The starting design is a 125-residue nanobody directed at the bacterial chaperone NapD.

NapD target: MDISGLIIDTQEGAMDRVAAAVAALDGVEILRTVEPSRLLALVEADGIDPSMQLTEQIWAIPGVAAINLTCHYHDVEGDDDRRAGGAASLVDRIAPGRR

Starting nanobody: QVQLQESGGGLVQAGGSLRLSCAASGRTYSIFSSGWFRKAPGKEREFVAAINLIDGTIYYADSVKGRFAFSRDNAKNTVYLQMNSLKPEDTAVYYCVASDALYRDLSRSSRYDYWGQGTQVTVSS

This is the structural model for those sequences.
């Protein structure tokens, strides 16, 4: 499992269009919008390669001006059931009030 | 954190070639862009080349297009700059750069948070 926190900057006037396109991607959740042109999104994927593919899809959205990686969590191969606080802990650090 | 180490600089006659290498260590999976800048005495830092590591697009400064070739080896976390048909004007300290952010304009030095120590390239006439 791979989880990335992204700050997405949009071109002026593009935030609603970009937000709609980002929200349509399977595995991407908008955690917060910051006016006038910034989104905080969470990308969850089954590994680095599909996470990179989602990031590339975001980059391809018309009106995206920049992407900045704010945090990253990547599970190594192993027993995720015994690793309490992994993905959930990362989400709490990125968006403490999201739930 | 990312550490960058350049190598491959040196002295070469005009018309010659050099290949620069930049090895990255640390959190390399988080790098979205990488590139090369150069600094000659009495001049500002100059963009040379960069890569969007998300989609693989490579950009060159006009002064080096057709002479320099940017490449990468993901298995070694290394990028390369092949410099052909070198001119005395190419004499500079060359810096490898990287960022965990991606922008449309990769030619600005402010886009990059990680900088190597630099490697000297000297082209004699």
């Amino acid at each position: 499992m791979d989880i990335s926190g992204l700050i997405i900057d949009t071109q002026e006037g593009a935030m609603d269009r970009v937000a709609a396109a980002v929200a349509a991607l399977d595995g991407v959740e908008i955690l917060r919008t910051v006016e006038p042109s910034r989104l905080l999104a969470l990308v969850e994927a089954d590994g680095i390669d599909p996470s990179m593919q989602l990031t590339e899809q975001i980059w391809a959205i018309p009106g995206v001006a920049a992407i900045n990686l704010t945090c990253h969590y990547h599970d190594v191969e192993g027993d995720d059931d015994r690793r309490a606080g992994g993905a959930a802990s990362l989400v709490d650090r990125i968006a403490p009030g999201r739930r | 954190q990312v550490q960058l180490q350049e190598s491959g600089g040196g002295l070469v006659q005009a018309g010659g070639s050099l290949r620069l290498s930049c090895a990255a260590s640390g959190r390399t999976y988080s790098i979205f862009s990488s590139g090369w800048f150069r600094k000659a005495p009495g001049k500002e830092r100059e963009f040379v080349a960069a890569i969007n590591l998300i989609d693989g697009t490579i950009y060159y400064a006009d002064s080096v297009k057709g002479r320099f070739a940017f490449s990468r080896d993901n298995a070694k976390n290394t990028v390369y700059l092949q410099m052909n048909s070198l001119k005395p004007e190419d004499t500079a300290v060359y810096y490898c750069v990287a960022s965990d952010a991606l922008y449309r304009d990769l030619s600005r030095s402010s886009r990059y948070d990680y900088w190597g120590q630099g490697t000297q390239v000297t082209v004699s006439s």

Numbering runs sequentially along each chain, without an antibody scheme. The nanobody's CDR3 lies along a NapD strand, where Asp100 and Leu102 form backbone hydrogen bonds with the target's Leu69 and Ile67. CDR1 covers a largely hydrophobic patch, and CDR2 leans on a helix. Every structure and outcome here comes from prediction, with no experiment to confirm it. Each candidate is compared with the reference, the best design up to that point.

## Tryptophan at 104

What does Arg104→Trp do in CDR3? It is predicted to diminish binding sharply. The arginine packs against NapD's Trp59 and hydrogen-bonds to the backbone of Trp59 and Val64, whereas the candidate has no reliable docking position. A rigid indole probably cannot reproduce the arginine's reach and multiple hydrogen-bond donors.

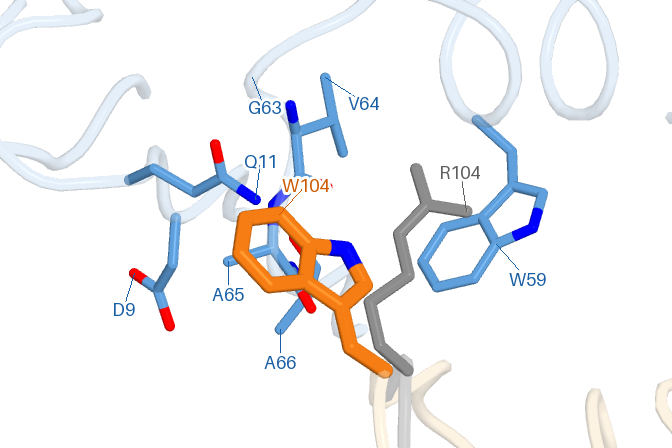
Arg104→Trp overlaid on the reference pose near NapD's Trp59 and Val64, with the old side chain gray, the new one orange and target residues blue. The close-ups each come from a single predicted structure, whose polar contacts are dashed; the discussion ignores those that don't recur across predictions.

## Glycine and proline

How do Ile54→Gly and Ala101→Pro fare together? The candidate is expected to be a far weaker binder, with no trustworthy pose. Glycine removes the side chain covering NapD's Met52, Thr55 and Glu56, while proline constrains the backbone where alanine meets the target's Asn68. Either could be responsible.

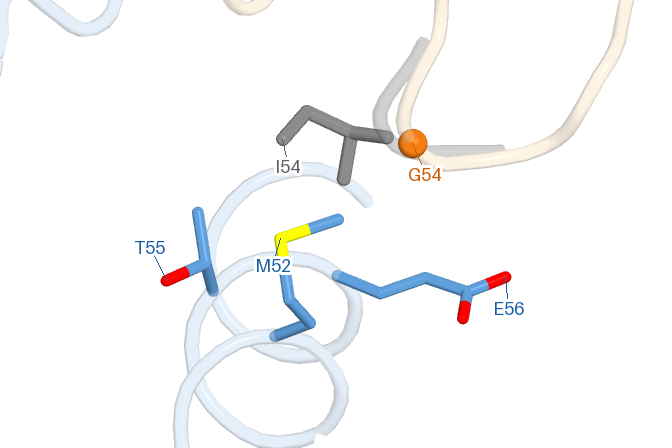
Ile54→Gly overlaid on the reference pose beside NapD's Met52, Thr55 and Glu56.

## A larger ring and an acid

What about Phe32→Trp with Arg104→Asp? The modelled interaction gets much weaker, and the docking becomes uncertain. Tryptophan may crowd the spot where Phe32 meets NapD's Leu6, Ile67 and Leu69. Aspartate, meanwhile, cannot donate the arginine's hydrogen bonds.

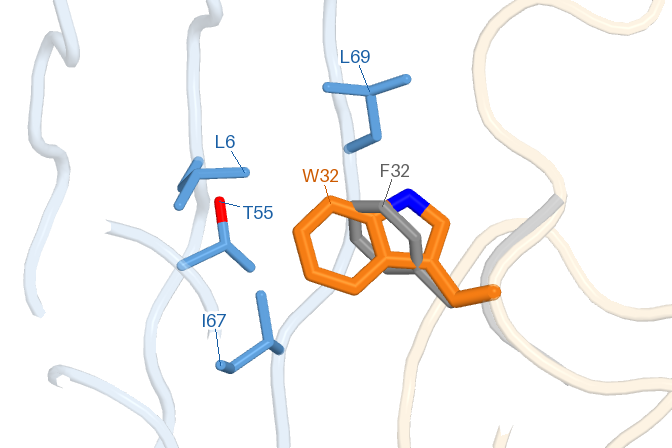
Phe32→Trp overlaid on the reference pose among NapD's Leu6, Thr55, Ile67 and Leu69.

## Phenylalanine at 53

Does Leu53→Phe in CDR2 matter? Predicted binding is about the same, so the reference stays. Leucine only grazes NapD's Met52, and phenylalanine makes no lasting contact. The neighboring Ile54 also loses its packing on Met52, apparently at little cost.

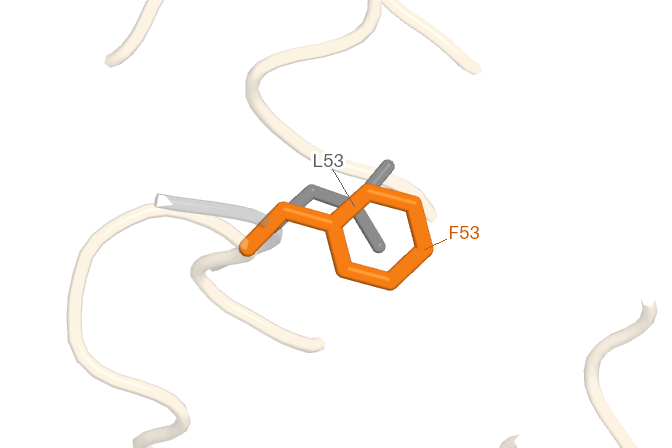
Leu53→Phe, with no target residue close enough to draw.

## Two bulkier CDR3 residues

What happens when Ala101→Ile joins Arg104→Trp? The candidate is predicted to bind far worse and finds no dependable pose. Alanine sits against NapD's Asn68, but since the tryptophan is damaging alone, this says little about isoleucine's fit there.

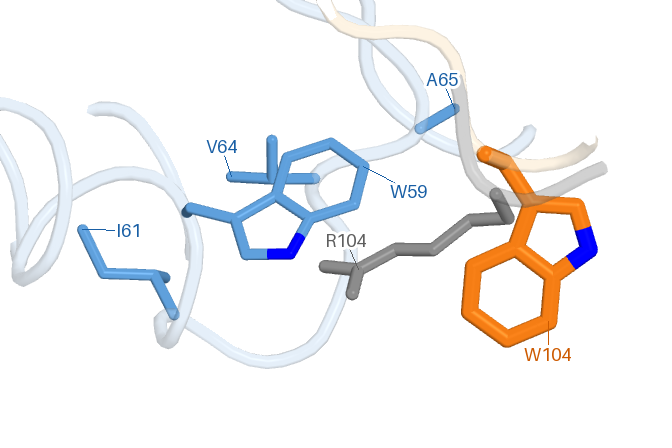
Arg104→Trp overlaid on the reference pose near NapD's Trp59, Ile61, Val64 and Ala65.

## Leucine and tyrosine

How does Phe32→Leu with Arg104→Tyr compare? Expected binding drops steeply, and the complex cannot be placed with confidence. Leucine offers the hydrophobic patch less surface, and tyrosine lacks the arginine's guanidinium group, but the two effects cannot be separated.

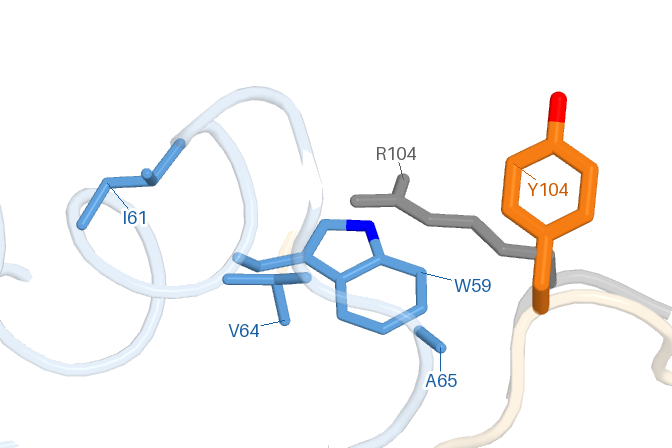
Arg104→Tyr overlaid on the reference pose near NapD's Trp59, Ile61, Val64 and Ala65.

## Asparagine at 32

What does Phe32→Asn do by itself? It is predicted to diminish binding greatly, leaving no reliable pose. A small polar amide is likely a poor partner for the greasy side chains of NapD's Leu6, Ile67 and Leu69.

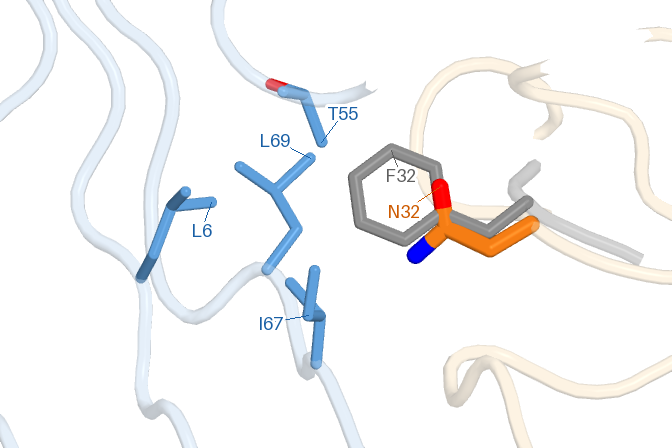
Phe32→Asn beside NapD's Leu6, Thr55, Ile67 and Leu69.

## Serine at 108

What comes of Arg108→Ser, further along CDR3? The candidate is predicted to bind better and becomes the reference. Neither residue touches NapD consistently, so the contacts do not explain the gain.

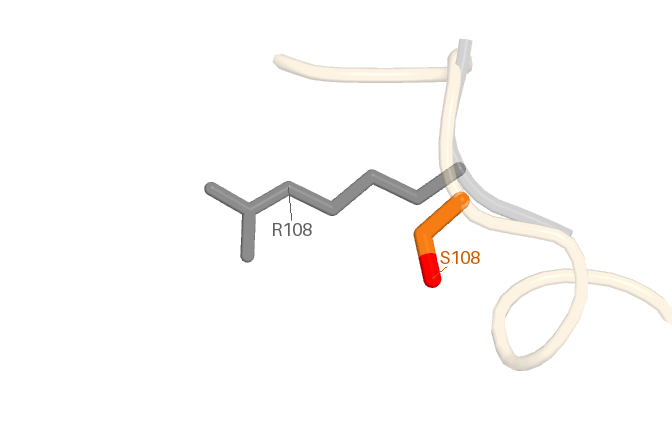
Arg108→Ser, with no target residue within drawing range.

## Trimming CDR1 and CDR2

How do Tyr29→Phe and Ile54→Val work out? The modelled interaction gets stronger, and both edits carry forward. Phe29 keeps the contact with NapD's His72 and adds Ile48, a plausible partner for a ring without a hydroxyl. Val54 gives up Met52 but holds Thr55 and Glu56, and the nanobody's Asp55 regains its starting contact with Glu56. Neither edit can take sole credit.

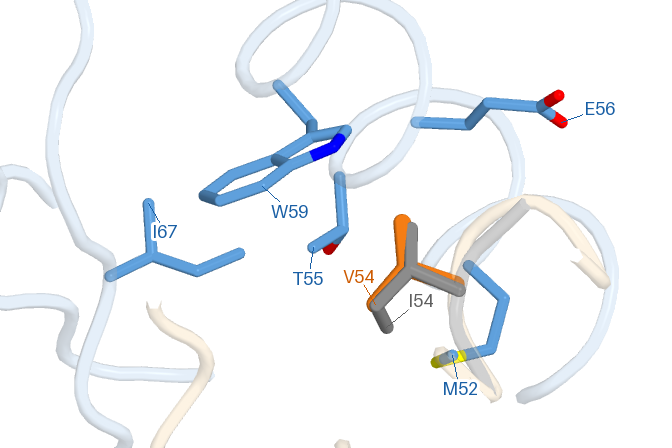
Ile54→Val near NapD's Met52, Thr55, Glu56 and Trp59.

## Polar residues in CDR2

What follows from Leu53→Asn with Asp55→Ser? The candidate is expected to be a much weaker binder. Position 53 still only brushes NapD's Met52, while Ser55 scarcely reaches Glu56, where aspartate packed. The nanobody's Ser30 and Leu102 also lose packing on the target's Leu69 and Ile67, suggesting a disturbance beyond CDR2.

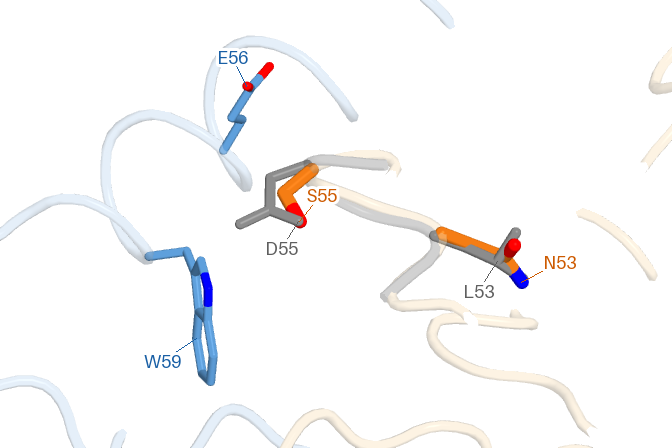
Asp55→Ser and Leu53→Asn, with NapD's Glu56 and Trp59.

## Alanine at 54

What is the effect of Val54→Ala? Predicted binding falls sharply, and the pose is no longer dependable. Isoleucine and valine both pack on NapD's Thr55 and Glu56, whereas a lone methyl group is probably too small to fill that space.

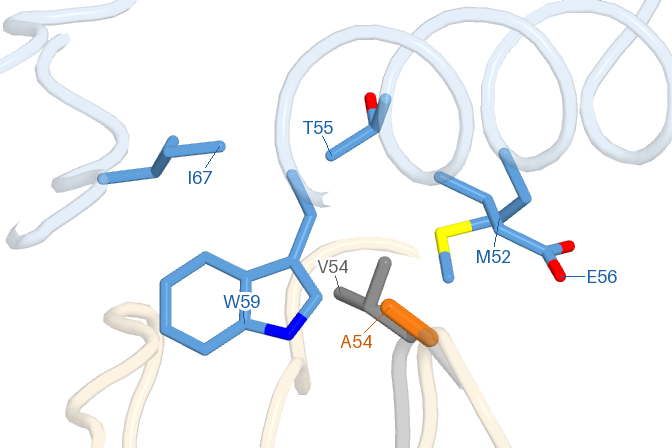
Val54→Ala near NapD's Met52, Thr55, Glu56 and Trp59.

## Methionine and tyrosine

How do Phe29→Met and Leu102→Tyr perform? The candidate is predicted to bind much worse, with no convincing placement. Methionine replaces the flat ring against NapD's Ile48 and His72. Tyrosine may be too large where leucine packs on the target's Trp59 and Ile67, though either edit could be the cause.

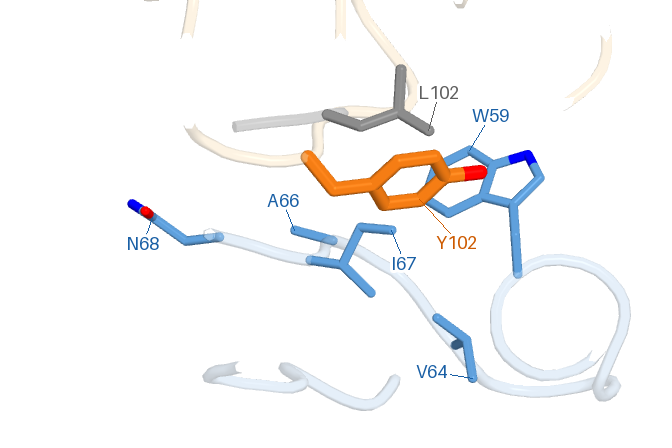
Leu102→Tyr overlaid on the reference pose near NapD's Trp59, Ala66 and Ile67.

## Threonine at 103

What does Tyr103→Thr change? The modelled interaction gets far weaker. Tyrosine rests on NapD's Ala66, while threonine only skims Trp59, Ala65 and Ala66. The nanobody shifts, and its Asp55 and Leu102 lose packing on the target's Glu56 and Ile67, so the ring may help seat the whole interface.

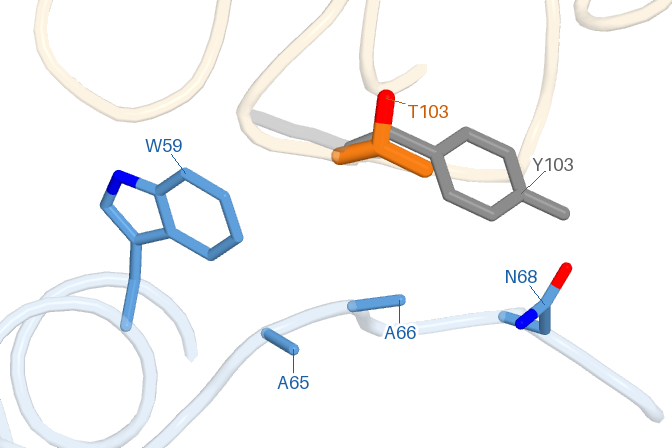
Tyr103→Thr beside NapD's Trp59, Ala65, Ala66 and Asn68.

## Along the strand

What about Asp100→Asn with Leu102→Val? The pair is predicted to boost binding and enters the reference. Both backbone hydrogen bonds to NapD persist. Val102 still packs on the target's Trp59, though no longer on Ile67, and Val54 now reaches Trp59 too. The nanobody's Phe29, Ser30 and Asp55 lose packing on Ile48, Leu69 and Glu56, respectively. Valine's preference for strands or the removal of a charge might help, but neither edit is tested alone.

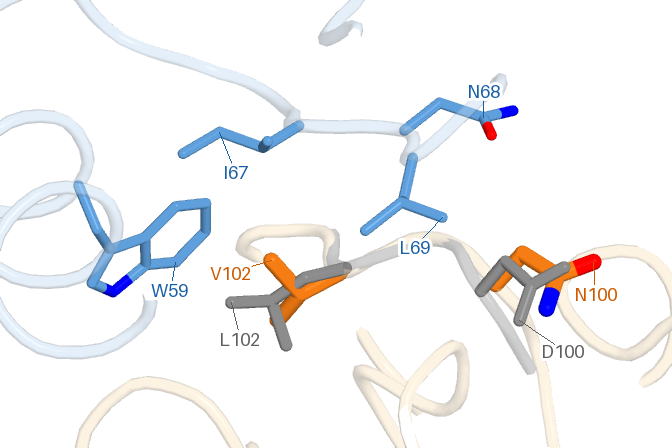
Leu102→Val and Asp100→Asn alongside NapD's Trp59, Ile67, Asn68 and Leu69.

## Threonine at 100

Does Asn100→Thr make a difference? Predicted binding is essentially unchanged, and asparagine stays. Threonine keeps the backbone bond to NapD's Leu69 and adds a hydrogen bond to Asn68. Such a bond may merely replace one with water.

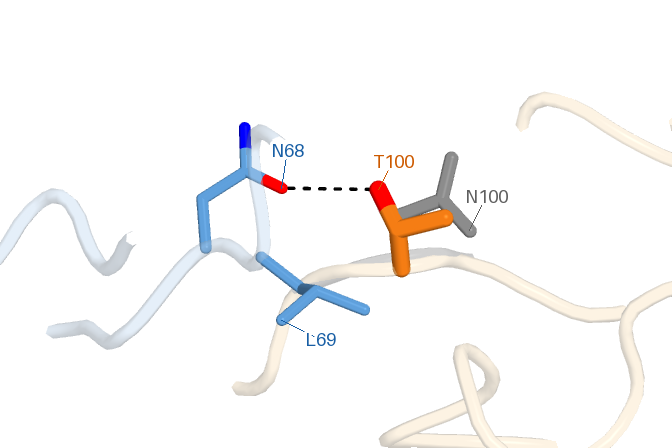
Asn100→Thr beside NapD's Asn68 and Leu69.

## Arginine at 103

How does Tyr103→Arg fare? The candidate is expected to be a far weaker binder. Arginine still packs on NapD's Ala66 and forms a salt bridge with Asp9, but the nanobody's Arg104 loses its packing on Ala65. The charge pair apparently cannot make up for the missing ring.

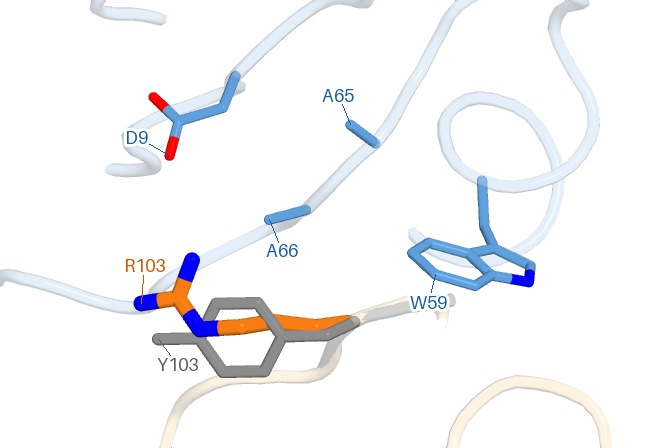
Tyr103→Arg near NapD's Asp9, Trp59, Ala65 and Ala66.

## Arginine at 102

What does Val102→Arg do? The modelled interaction weakens drastically, and no confident docking remains. Valine packs against NapD's Trp59 while its backbone pairs with Ile67. A long, charged side chain probably fits poorly in this hydrophobic spot.

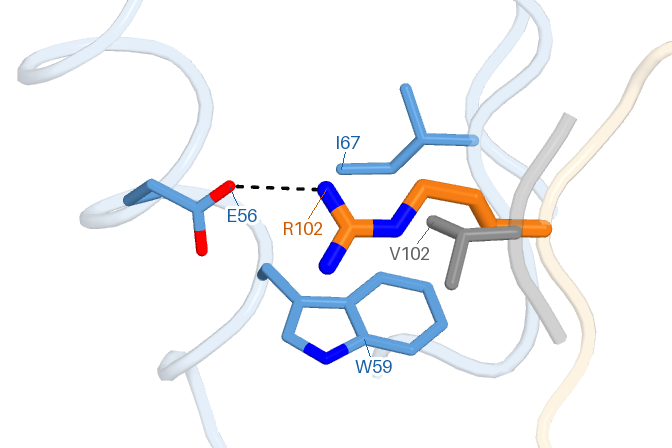
Val102→Arg near NapD's Glu56, Trp59 and Ile67.

## What NapD wants from a binder

The best design carries Tyr29→Phe, Ile54→Val, Asp100→Asn, Leu102→Val and Arg108→Ser. It is predicted to bind far better than the starting nanobody, with a confidently modelled interface.

Final nanobody: QVQLQESGGGLVQAGGSLRLSCAASGRTFSIFSSGWFRKAPGKEREFVAAINLVDGTIYYADSVKGRFAFSRDNAKNTVYLQMNSLKPEDTAVYYCVASNAVYRDLSSSSRYDYWGQGTQVTVSS

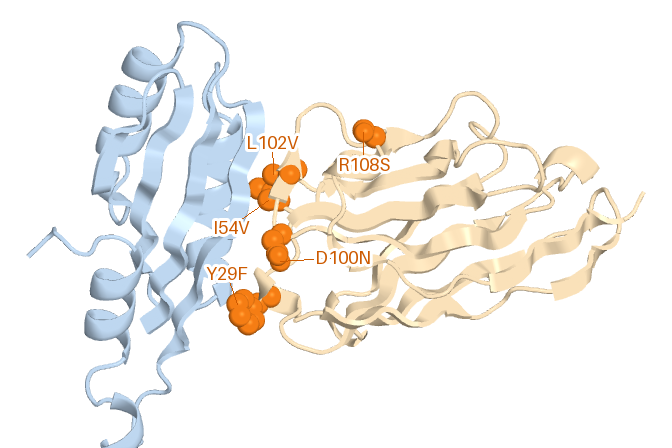
The final complex, with NapD pale blue, the nanobody pale orange and side chains that differ from the start as orange spheres.

The predictions favor a CDR3 that pairs with NapD's strand, through backbone bonds from binder positions 100 and 102 to Leu69 and Ile67. Asparagine and threonine serve equally at 100. Around the target's Trp59, they favor branched hydrophobic residues at 54 and 102, with valine at both in the best design. Arg104 packs on that tryptophan and bonds to the nearby backbone, and Asp55 ends up hydrogen-bonded to it.

Aromatic rings supply much of the rest: Phe32 on NapD's patch around Leu6, Ile67 and Leu69, Tyr103 on Ala66, and Phe29 on His72. Away from the contacts, serine is favored over arginine at 108.

The edits to avoid, by these predictions, are asparagine at 32, alanine at 54, arginine at 102, threonine or arginine at 103, and tryptophan at 104. Preserving the close packing and backbone pairing appears to matter more here than adding a hydrogen bond or salt bridge.